User: Segregation and condensation protein B (ScpB) from Lactobacillaceae shows a phenylalanine near its C-terminal side that a binder could cover. What surrounds it, and how does this 64-residue minibinder use it?
Target: MYQAEIMALLFVAGDQGIAENDLANLLSIDKSAIRQNLEQLEIKLSHDKASGLKLVRFKDTFKLVTKSEYAEVLTRYFKSGLGTKLSQAALEVLSIVAYKQPITRIEVDDIRGVQSSGSVNTLVARKLIKEHGKKDVPGHPNLYVVTDYFYDYFGIKDIDELPKIEEFSTPEGNIDLFNDPNSNNDQDQAAE
Starting binder: ELTVREQFLLALGYTALLIEIISDGEGSDGERRRRRREARRIRREVLSYLEDLYEEIIRERFRF

The two are predicted to dock like this:
């Protein structure tokens, strides 16, 4: 009986899930045993009204996901500001901090041309940036950097794995990569 | 071939480049104004794309 261990492993693995064979190896059980435990766990979670989670399979990978009947409360969570949603302003600030760190909020404001205190507070609350010392100027404002959580969340080891700005400097670079397929704005048609 | 997370990081870097172009004063006055206008237009589009990618990363944990 390995259902509790499987749930613990799948919780830690998150949205990546774990392949069936890797689960079997981690638990030191054979393929028929892991398959039977996964089938029993799926049935158990599906029938348990107290469970907000279900087991899903994508090819050879298993993961825990929320049940569709709770979509409404989850939507409220994401809209409440308790969730992980980031505004365009917060994403812009994150871009600036990631590439110009260590940097003060005032320097971020200067670059953006608008105040950024709300966005900075949001990014700190989400653990995507943190205070990292103070700048040696009058007022000694806090310096901000991205966190180890930022690197882990986006699947990179450290700052050296961020895409380099010089990789985007070519005229034909990655501009087309981010354009919508809207015919009005593609290619050389820059409207003023 | 690129994961959503890889696409997010590329778009994040591109946003940083566009911000540098907008803040940079080098070049002739006419060339500088045109380059800044184009960068502002593209930044708006890339920020919208970043927003969509971030929401997709979040949604990967919530399957119905």
């Amino acid at each position: 009986m390995y259902q509790a261990e499987i749930m613990a492993l799948l919780f830690v693995a998150g949205d990546q899930g774990i392949a069936e064979n890797d689960l079997a190896n981690l638990l030191s059980i054979d393929k028929s045993a892991i398959r039977q435990n996964l089938e029993q766990l799926e049935i158990k979670l599906s029938h348990d009204k107290a469970s907000g989670l279900k087991l899903v399979r994508f090819k050879d990978t298993f993961k825990l996901v929320t049940k569709s009947e709770y979509a409404e409360v989850l939507t409220r969570y994401f809209k409440s500001g308790l969730g992980t949603k980031l505004s365009q302003a917060a994403l812009e600030v994150l871009s600036i901090v990631a590439y110009k760190q260590p940097i003060t909020r005032i320097e971020v404001d200067d670059i953006r041309g608008v105040q950024s205190s709300g966005s900075v507070n949001t990014l700190v609350a989400r653990k995507l940036i943190k205070e990292h010392g103070k700048k040696d100027v009058p007022g000694h404002p806090n310096l901000y950097v991205v966190t180890d959580y930022f690197y882990d969340y986006f699947g990179i080891k450290d700052i050296d794995e961020l895409p380099k700005i010089e990789e985007f400097s070519t005229p034909e670079g990655n501009i087309d990569l981010f354009n919508d397929p809207n015919s009005n704005n593609d290619q050389d048609q820059a409207a003023e | 071939e690129l994961t959503v997370r890889e696409q997010f990081l590329l778009a994040l870097g591109y946003t940083a480049l566009l911000i540098e172009i907008i803040s940079d004063g080098e070049g002739s006055d006419g060339e500088r104004r045109r380059r800044r206008r184009e960068a502002r237009r593209i930044r708006r589009e890339v920020l919208s794309y970043l927003e969509d990618l971030y929401e997709e990363i979040i949604r990967e944990r919530f399957r119905f």

Reply: That residue is the target's Phe154. In the starting model, binder Arg5, Phe8, Leu9, Tyr54 and Ile57 all lie against it, so both main binder helices share it. Around it are the target's Leu91 and Tyr153, a second greasy patch at Phe168, and charged residues such as Glu92 and Lys100. Structures and outcomes here are all computed from interface scores; none has been measured in the laboratory.

User: Take E20K/R63E first. Glu20 is on binder helix 1 and Arg63 is in the C-terminal tail. What happens?

Reply: Predicted affinity falls, so the starting design stays the best so far. Binder Glu20 had a salt bridge with the target's Lys100, and Lys20 keeps only a light contact there, probably because like charges repel. Glu63 does gain a salt bridge with target Lys54, and its backbone hydrogen-bonds to Thr66, but the pair together still comes out behind.

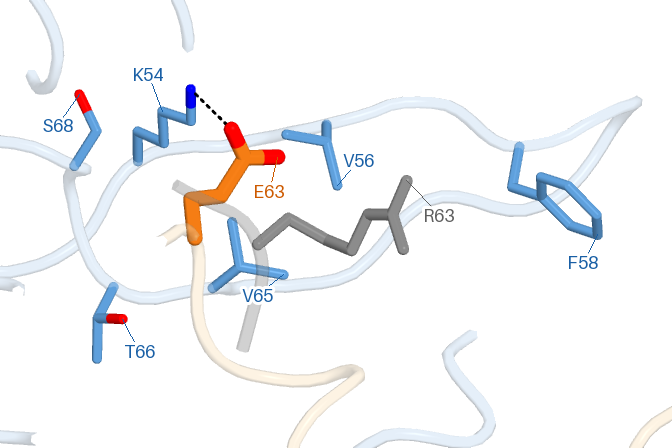
Binder R63E, with the old side chain in gray, the new one in orange and target residues including Lys54, Thr66 and Ser68 in blue. In every panel, a dashed line is a polar contact in that particular model; the discussion ignores those that don't recur across predictions.

User: Next is R5H/A11S/L17A/E45Q, still on the starting design. Three of these are on helix 1, and position 45 is on helix 2.

Reply: This variant is less likely to bind, by the model, and it is not carried forward. His5 still touches target Phe154 but loses Arg5's hydrogen bond to the backbone of Tyr153. Ala17 leaves only a slight contact with Phe168, where Leu17 had a firm one; a smaller side chain likely covers less. Ser11 and Gln45 add only faint touches. The four mutations can't be separated.

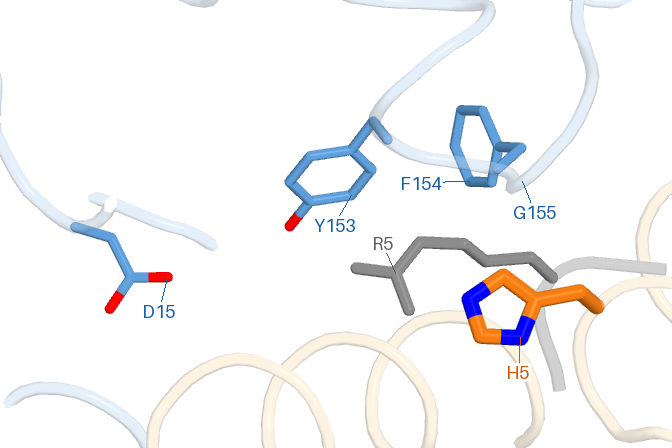
Binder R5H, beside target residues Asp15, Tyr153, Phe154 and Gly155.

User: What if position 17 gets bigger instead? L17F/Y49R pairs that with a helix 2 residue that has no steady target contact.

Reply: There is a predicted gain, and L17F/Y49R becomes the best design so far. Phe17 keeps the target's Phe168 and adds Ile165 and Ser169, plausibly because a larger aromatic ring covers more of this greasy patch. Arg49 still has no steady contact. Nearby, binder Tyr14 now hydrogen-bonds to the backbone of Ser169, and Ile42 reaches Pro171.

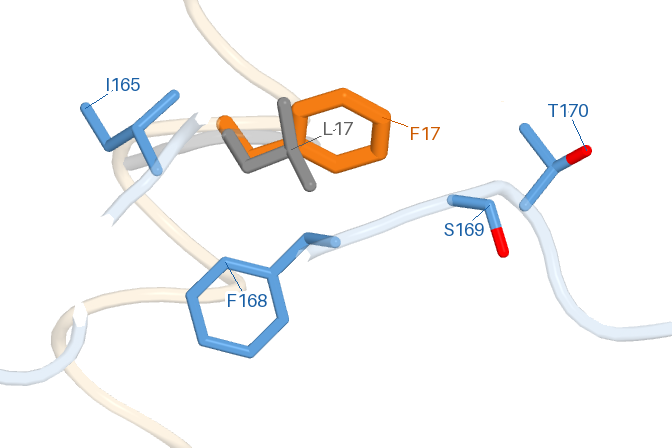
Binder L17F, beside target residues Ile165, Phe168, Ser169 and Thr170.

User: On that new best, F8R/I58R/R61V/F62M changes one residue facing Phe154 and three near the end of helix 2.

Reply: Predicted affinity drops sharply, and the model no longer places the binder with confidence, so the best design is unchanged. Before, binder Phe8 covered target Leu91 and Phe154, Ile58 and Phe62 both met Phe78, and Arg61 had a salt bridge with Asp15. Putting charged arginines at 8 and 58, in greasy surroundings, is a likely part of the problem, though no single mutation is isolated.

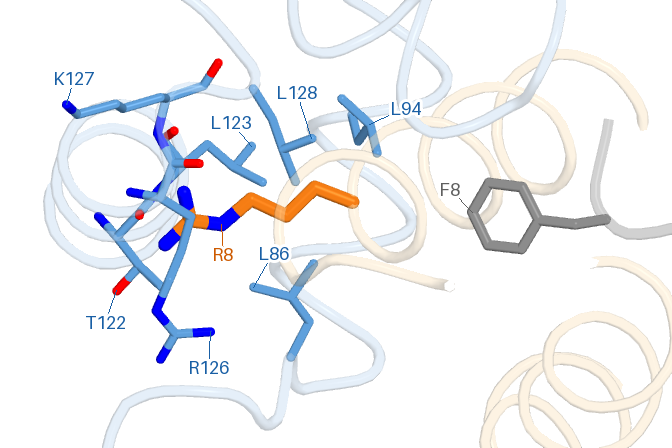
Binder F8R, laid onto the earlier design's pose, near target residues Leu86, Leu94, Arg126 and Leu128.

User: And R5K/A16F/D52E/I58T? Ala16 is on helix 1 near the target's Tyr99, and Asp52 has no steady contact.

Reply: The model favors this one: predicted affinity rises, and all four mutations are carried forward. Phe16 now spans target Ser95, Ile96, Tyr99, Lys100 and Ile165, where Ala16 had met Tyr99 and hydrogen-bonded to Ser95 through its backbone. The larger hydrophobic surface probably helps. Thr58 gives up Phe78 and Thr84 for a hydrogen bond to Tyr153, while Lys5 keeps Phe154 but not Arg5's hydrogen bond. The whole pose shifts, and binder Arg61 gains a salt bridge with Asp152, so credit stays shared.

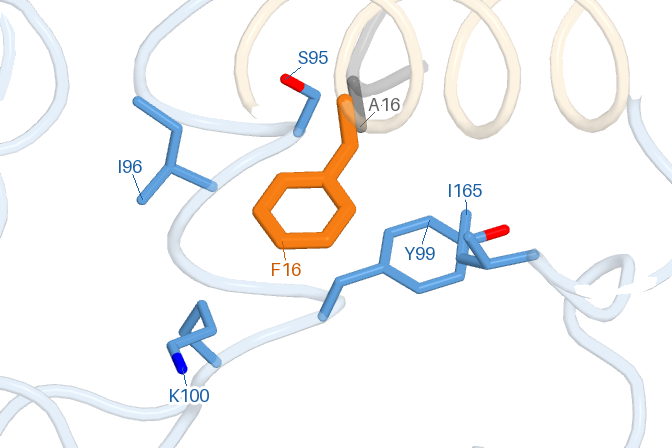
Binder A16F, beside target residues Ser95, Ile96, Tyr99, Lys100 and Ile165.

User: Now Y54F/I57V, two helix 2 residues that both touch Tyr153 and Phe154.

Reply: Predicted affinity hardly moves, and the best design so far stands. Phe54 keeps Tyr54's contacts with target Leu86, Leu91, Tyr153 and Phe154 and adds Leu128. Val57 still reaches Tyr153 and Phe154. Both replacements stay hydrophobic, which may be why little changes.

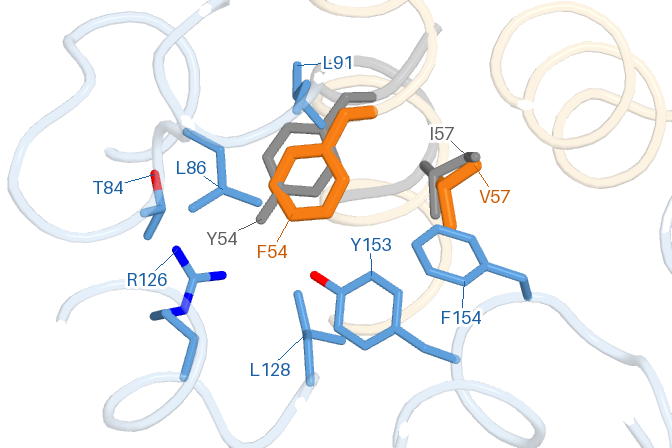
Binder Y54F and I57V, near target residues Leu86, Leu91, Leu128, Tyr153 and Phe154.

User: S48R/F62H is also on helix 2. Phe62 sits on the target's Phe78, and Ser48 lightly meets Gln88.

Reply: The prediction is about level, so nothing is carried forward. His62 holds on to Phe78, perhaps because it is still a flat aromatic side chain. Arg48 meets Gln88 as lightly as Ser48 did. Binder Glu51 picks up a salt bridge with Lys85, without a clear benefit.

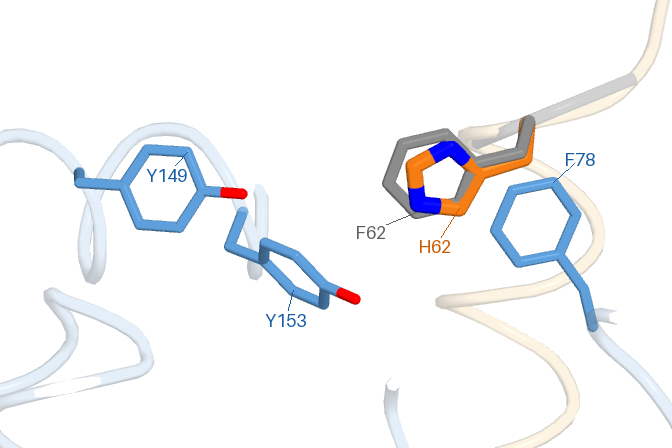
Binder F62H, beside target residues Phe78, Tyr149 and Tyr153.

User: Does F17Y/E20R/Y54F/F64V do anything? It touches both helices and the tail.

Reply: By the model, it is no more and no less likely to bind, and the best design stays. Tyr17 keeps most of Phe17's contacts, and its side chain hydrogen-bonds to the backbone of target Thr170. Arg20 touches Ile165 as faintly as Glu20 did, and Phe54 matches Tyr54. Val64 loses Thr66, Ala71 and Leu74, presumably because it is smaller, yet the overall prediction holds.

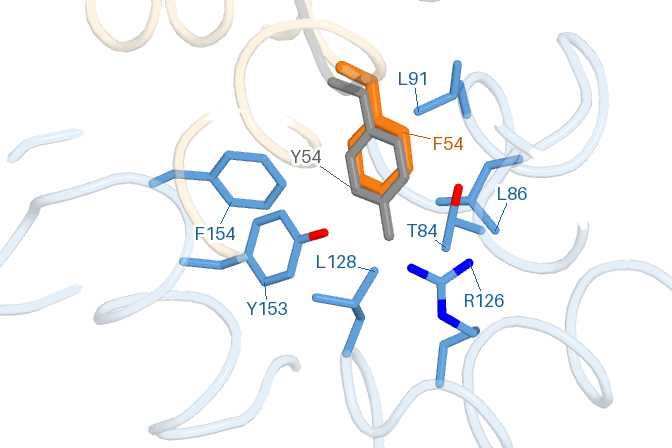
Binder Y54F in the four-mutation variant, near target residues Leu86, Leu91, Tyr153 and Phe154.

User: K5L/L12V/Y54H/I57L changes several residues in the middle of the interface. What then?

Reply: A large predicted loss, with no reliable placement of the binder; the best design is kept. Lys5, Tyr54 and Ile57 had all met target Phe154, while Leu12 covered Leu94, Ser95 and Phe150. Three of the replacements are still hydrophobic, so simple polarity doesn't account for the collapse, and the contacts don't show which mutation is to blame.

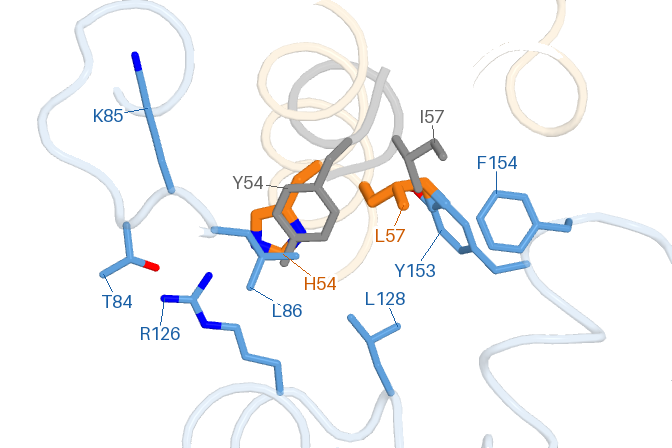
Binder Y54H and I57L, near target residues Leu86, Leu128, Tyr153 and Phe154.

User: Try Y54F/F64I, with a branched residue in the tail where Phe64 meets Thr66, Ala71 and Leu74.

Reply: No real change in predicted affinity, and no new best. Ile64 keeps only target Leu74 of those three, as expected for a smaller side chain. Phe54 again keeps Tyr54's contacts and adds Leu128.

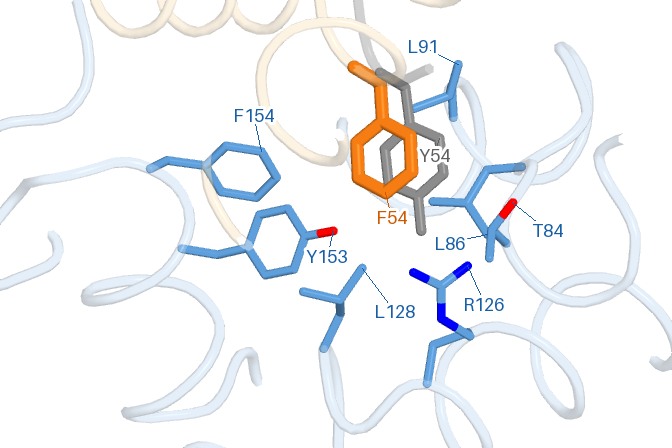
Binder Y54F, in the variant that also carries F64I, near target residues Leu86, Leu91, Leu128 and Phe154.

User: F16H/R34Q/R41P/T58E returns to position 16 and puts a proline in helix 2.

Reply: Predicted affinity falls a long way, so the best design is untouched. His16 keeps the target's Tyr99, Lys100 and Ile165 but loses Ser95 and Ile96. Glu58 still hydrogen-bonds to Tyr153, and position 34 has no steady contact either way. The pose shifts, and Arg61 loses its salt bridge with Asp152. Proline tends to break helices, so Pro41 may matter, but the variant doesn't isolate it.

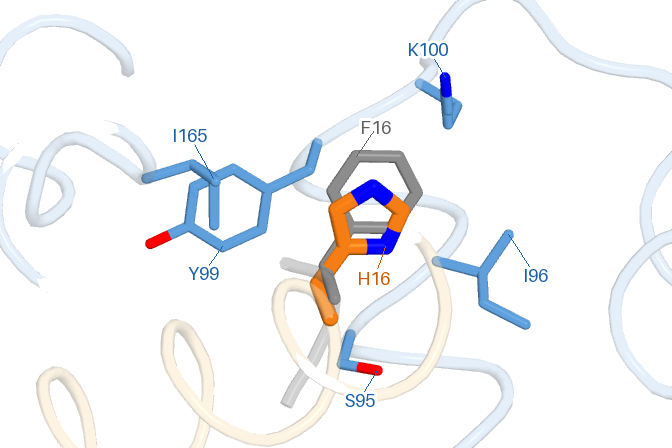
Binder F16H, in the variant with R41P, beside target residues Ser95, Ile96, Tyr99, Lys100 and Ile165.

User: What about S23M/S48R? Ser23, at the far end of helix 1, only grazes the target's Ile111.

Reply: The two designs are predicted to be about equal, so the best one remains. Met23 makes a firmer contact with Ile111, as a longer hydrophobic side chain might. Arg48 is again a bystander near Gln88. Phe16 trades its side-chain contact with Ser95 for a backbone hydrogen bond, with no visible net effect.

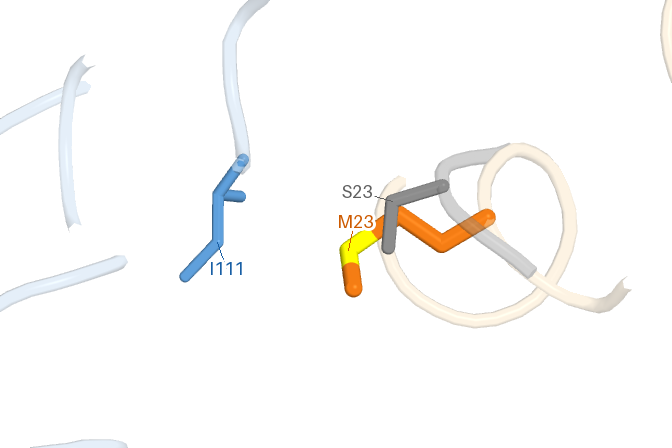
Binder S23M, beside target residue Ile111.

User: F16H/R41I/L47S/Y54T brings histidine back at 16, with no proline this time.

Reply: Again a large predicted loss, and the best design carries on unchanged. His16 loses target Ile96. Ser47 hydrogen-bonds to Glu92 but gives up Leu47's contact with Gln88, and Thr54 no longer reaches Leu86 or Tyr153. Smaller, more polar side chains at 47 and 54 probably cost greasy contact. Histidine at 16 has now fared badly twice, each time in company.

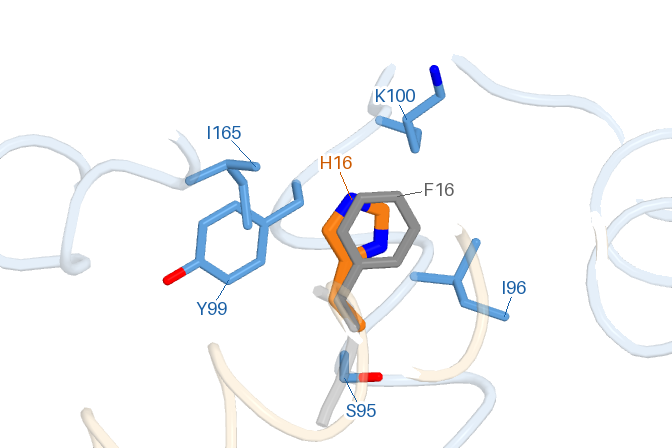
Binder F16H, in the variant with L47S and Y54T, beside target residues Ser95, Ile96, Tyr99, Lys100 and Ile165.

User: L12Q/I19L/R41K/I57K changes two helix 1 residues and two on helix 2. How does it do?

Reply: It is far less likely to bind, by the model, which finds no dependable pose. Leu12 had sat against target Leu94, Ser95 and Phe150, and Ile57 against Tyr153 and Phe154. Polar Gln12 and charged Lys57 suit those places poorly, a likely reason for the loss. Ile19 had met Glu92 and Ile96, and Arg41 only brushed Ile175. The best design stays.

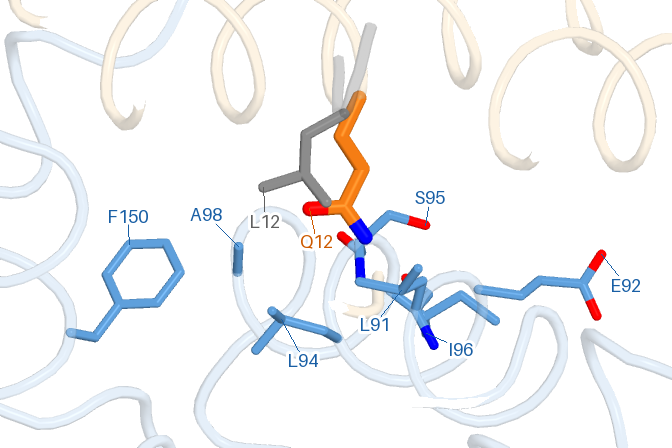
Binder L12Q, laid onto the earlier design's pose, near target residues Leu91, Leu94, Ser95 and Phe150.

User: Then L9F/E55R/F62R/F64M, where Glu55 has a salt bridge with the target's Lys85.

Reply: A steep predicted drop, with the binding pose lost, so it is set aside. Arg55 would face Lys85 with the same charge, which plausibly hurts. Leu9 had covered target Phe154, Ile156 and Pro163, Phe62 had met Phe78, and Phe64 had met Leu74. All four mutations came together, so their shares are unknown.

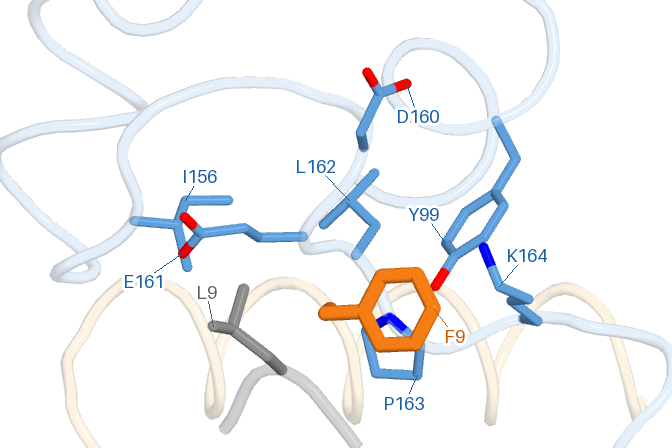
Binder L9F, laid onto the earlier design's pose, near target residues Tyr99, Ile156, Leu162 and Pro163.

User: F8K/R35K/R37K/R43Q puts a charge at position 8 again, with three arginines replaced on helix 2.

Reply: Predicted affinity plunges, and no trustworthy pose remains; the best design holds. Lys8 replaces a ring that covered target Leu91 and Phe154, and a charge is probably unwelcome there. Gln43, being neutral, can't keep Arg43's salt bridge with Glu92. Arg35 and Arg37 had only slight contacts, with Thr170 and Glu192.

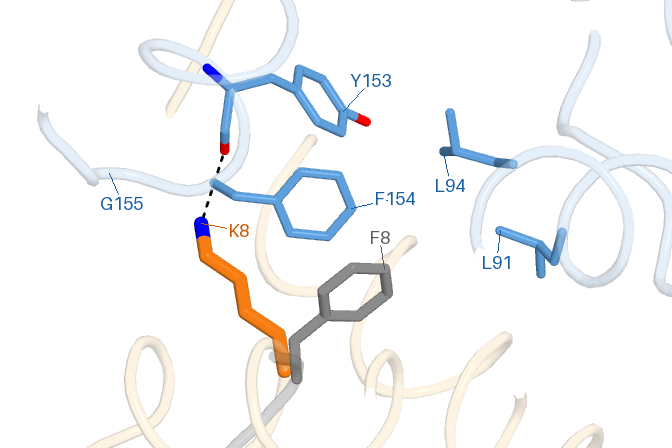
Binder F8K, near target residues Leu91, Leu94, Tyr153 and Phe154.

User: And T15A/R61I? Arg61 has salt bridges with both Asp15 and Asp152.

Reply: Little changes in the prediction, and the best design is kept. Ile61 loses both salt bridges but still touches target Tyr153. Ala15 loses Glu92 and only skims Ser95. Binder Ile19 and Ser23 both gain contact with Ile111, which may offset some of that.

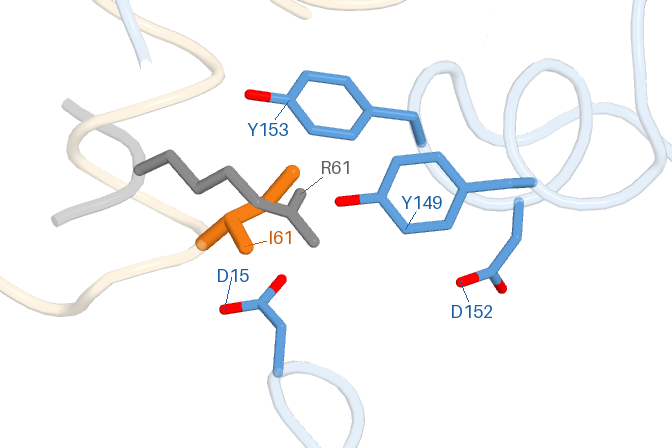
Binder R61I, beside target residues Asp15, Tyr149, Asp152 and Tyr153.

User: Which design is the best overall, and what does this target want from a binder?

Reply: The best is the start plus L17F/Y49R and R5K/A16F/D52E/I58T, with a large predicted gain over the start.
Final binder: ELTVKEQFLLALGYTFFLIEIISDGEGSDGERRRRRREARRIRREVLSRLEELYEEITRERFRF

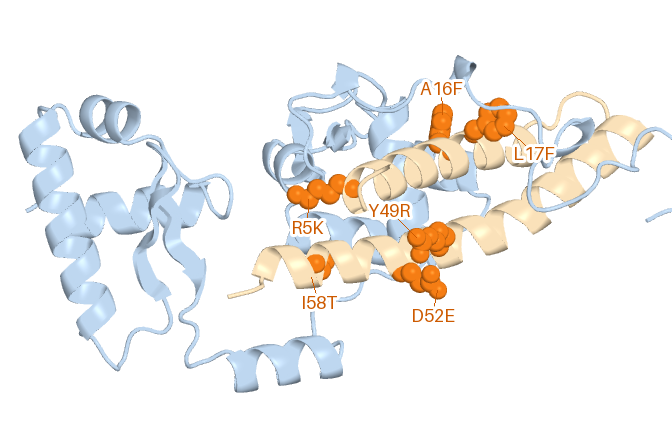
The whole final complex, with the target in pale blue, the binder in pale orange and the side chains that differ from the start as orange spheres.

User: So what should a designer take from it?

Reply: The predictions favor a broad hydrophobic face on helix 1. Position 8 wants an uncharged aromatic over target Leu91 and Phe154; both variants with a charge there fail badly, though never alone. Positions 9 and 12 hold leucines, and every variant that changes them does poorly, again in company. Large aromatics look best at 16 and 17, toward Tyr99 and Phe168, and tyrosine also seems acceptable at 17.

On helix 2, position 54 takes tyrosine or phenylalanine, and 57 takes isoleucine or valine, over Tyr153 and Phe154. Leucine at 47 and an aromatic at 62 look sensible. Charges should oppose the target's: Arg43 toward Glu92, and Glu55 toward Lys85. Positions 48, 61 and 64 seem more forgiving, although not every change there was tested on its own.

What to avoid is charge in the greasy centre, like charges face to face, and proline within helix 2. Because the mutations came in groups, these are leanings, not proven rules.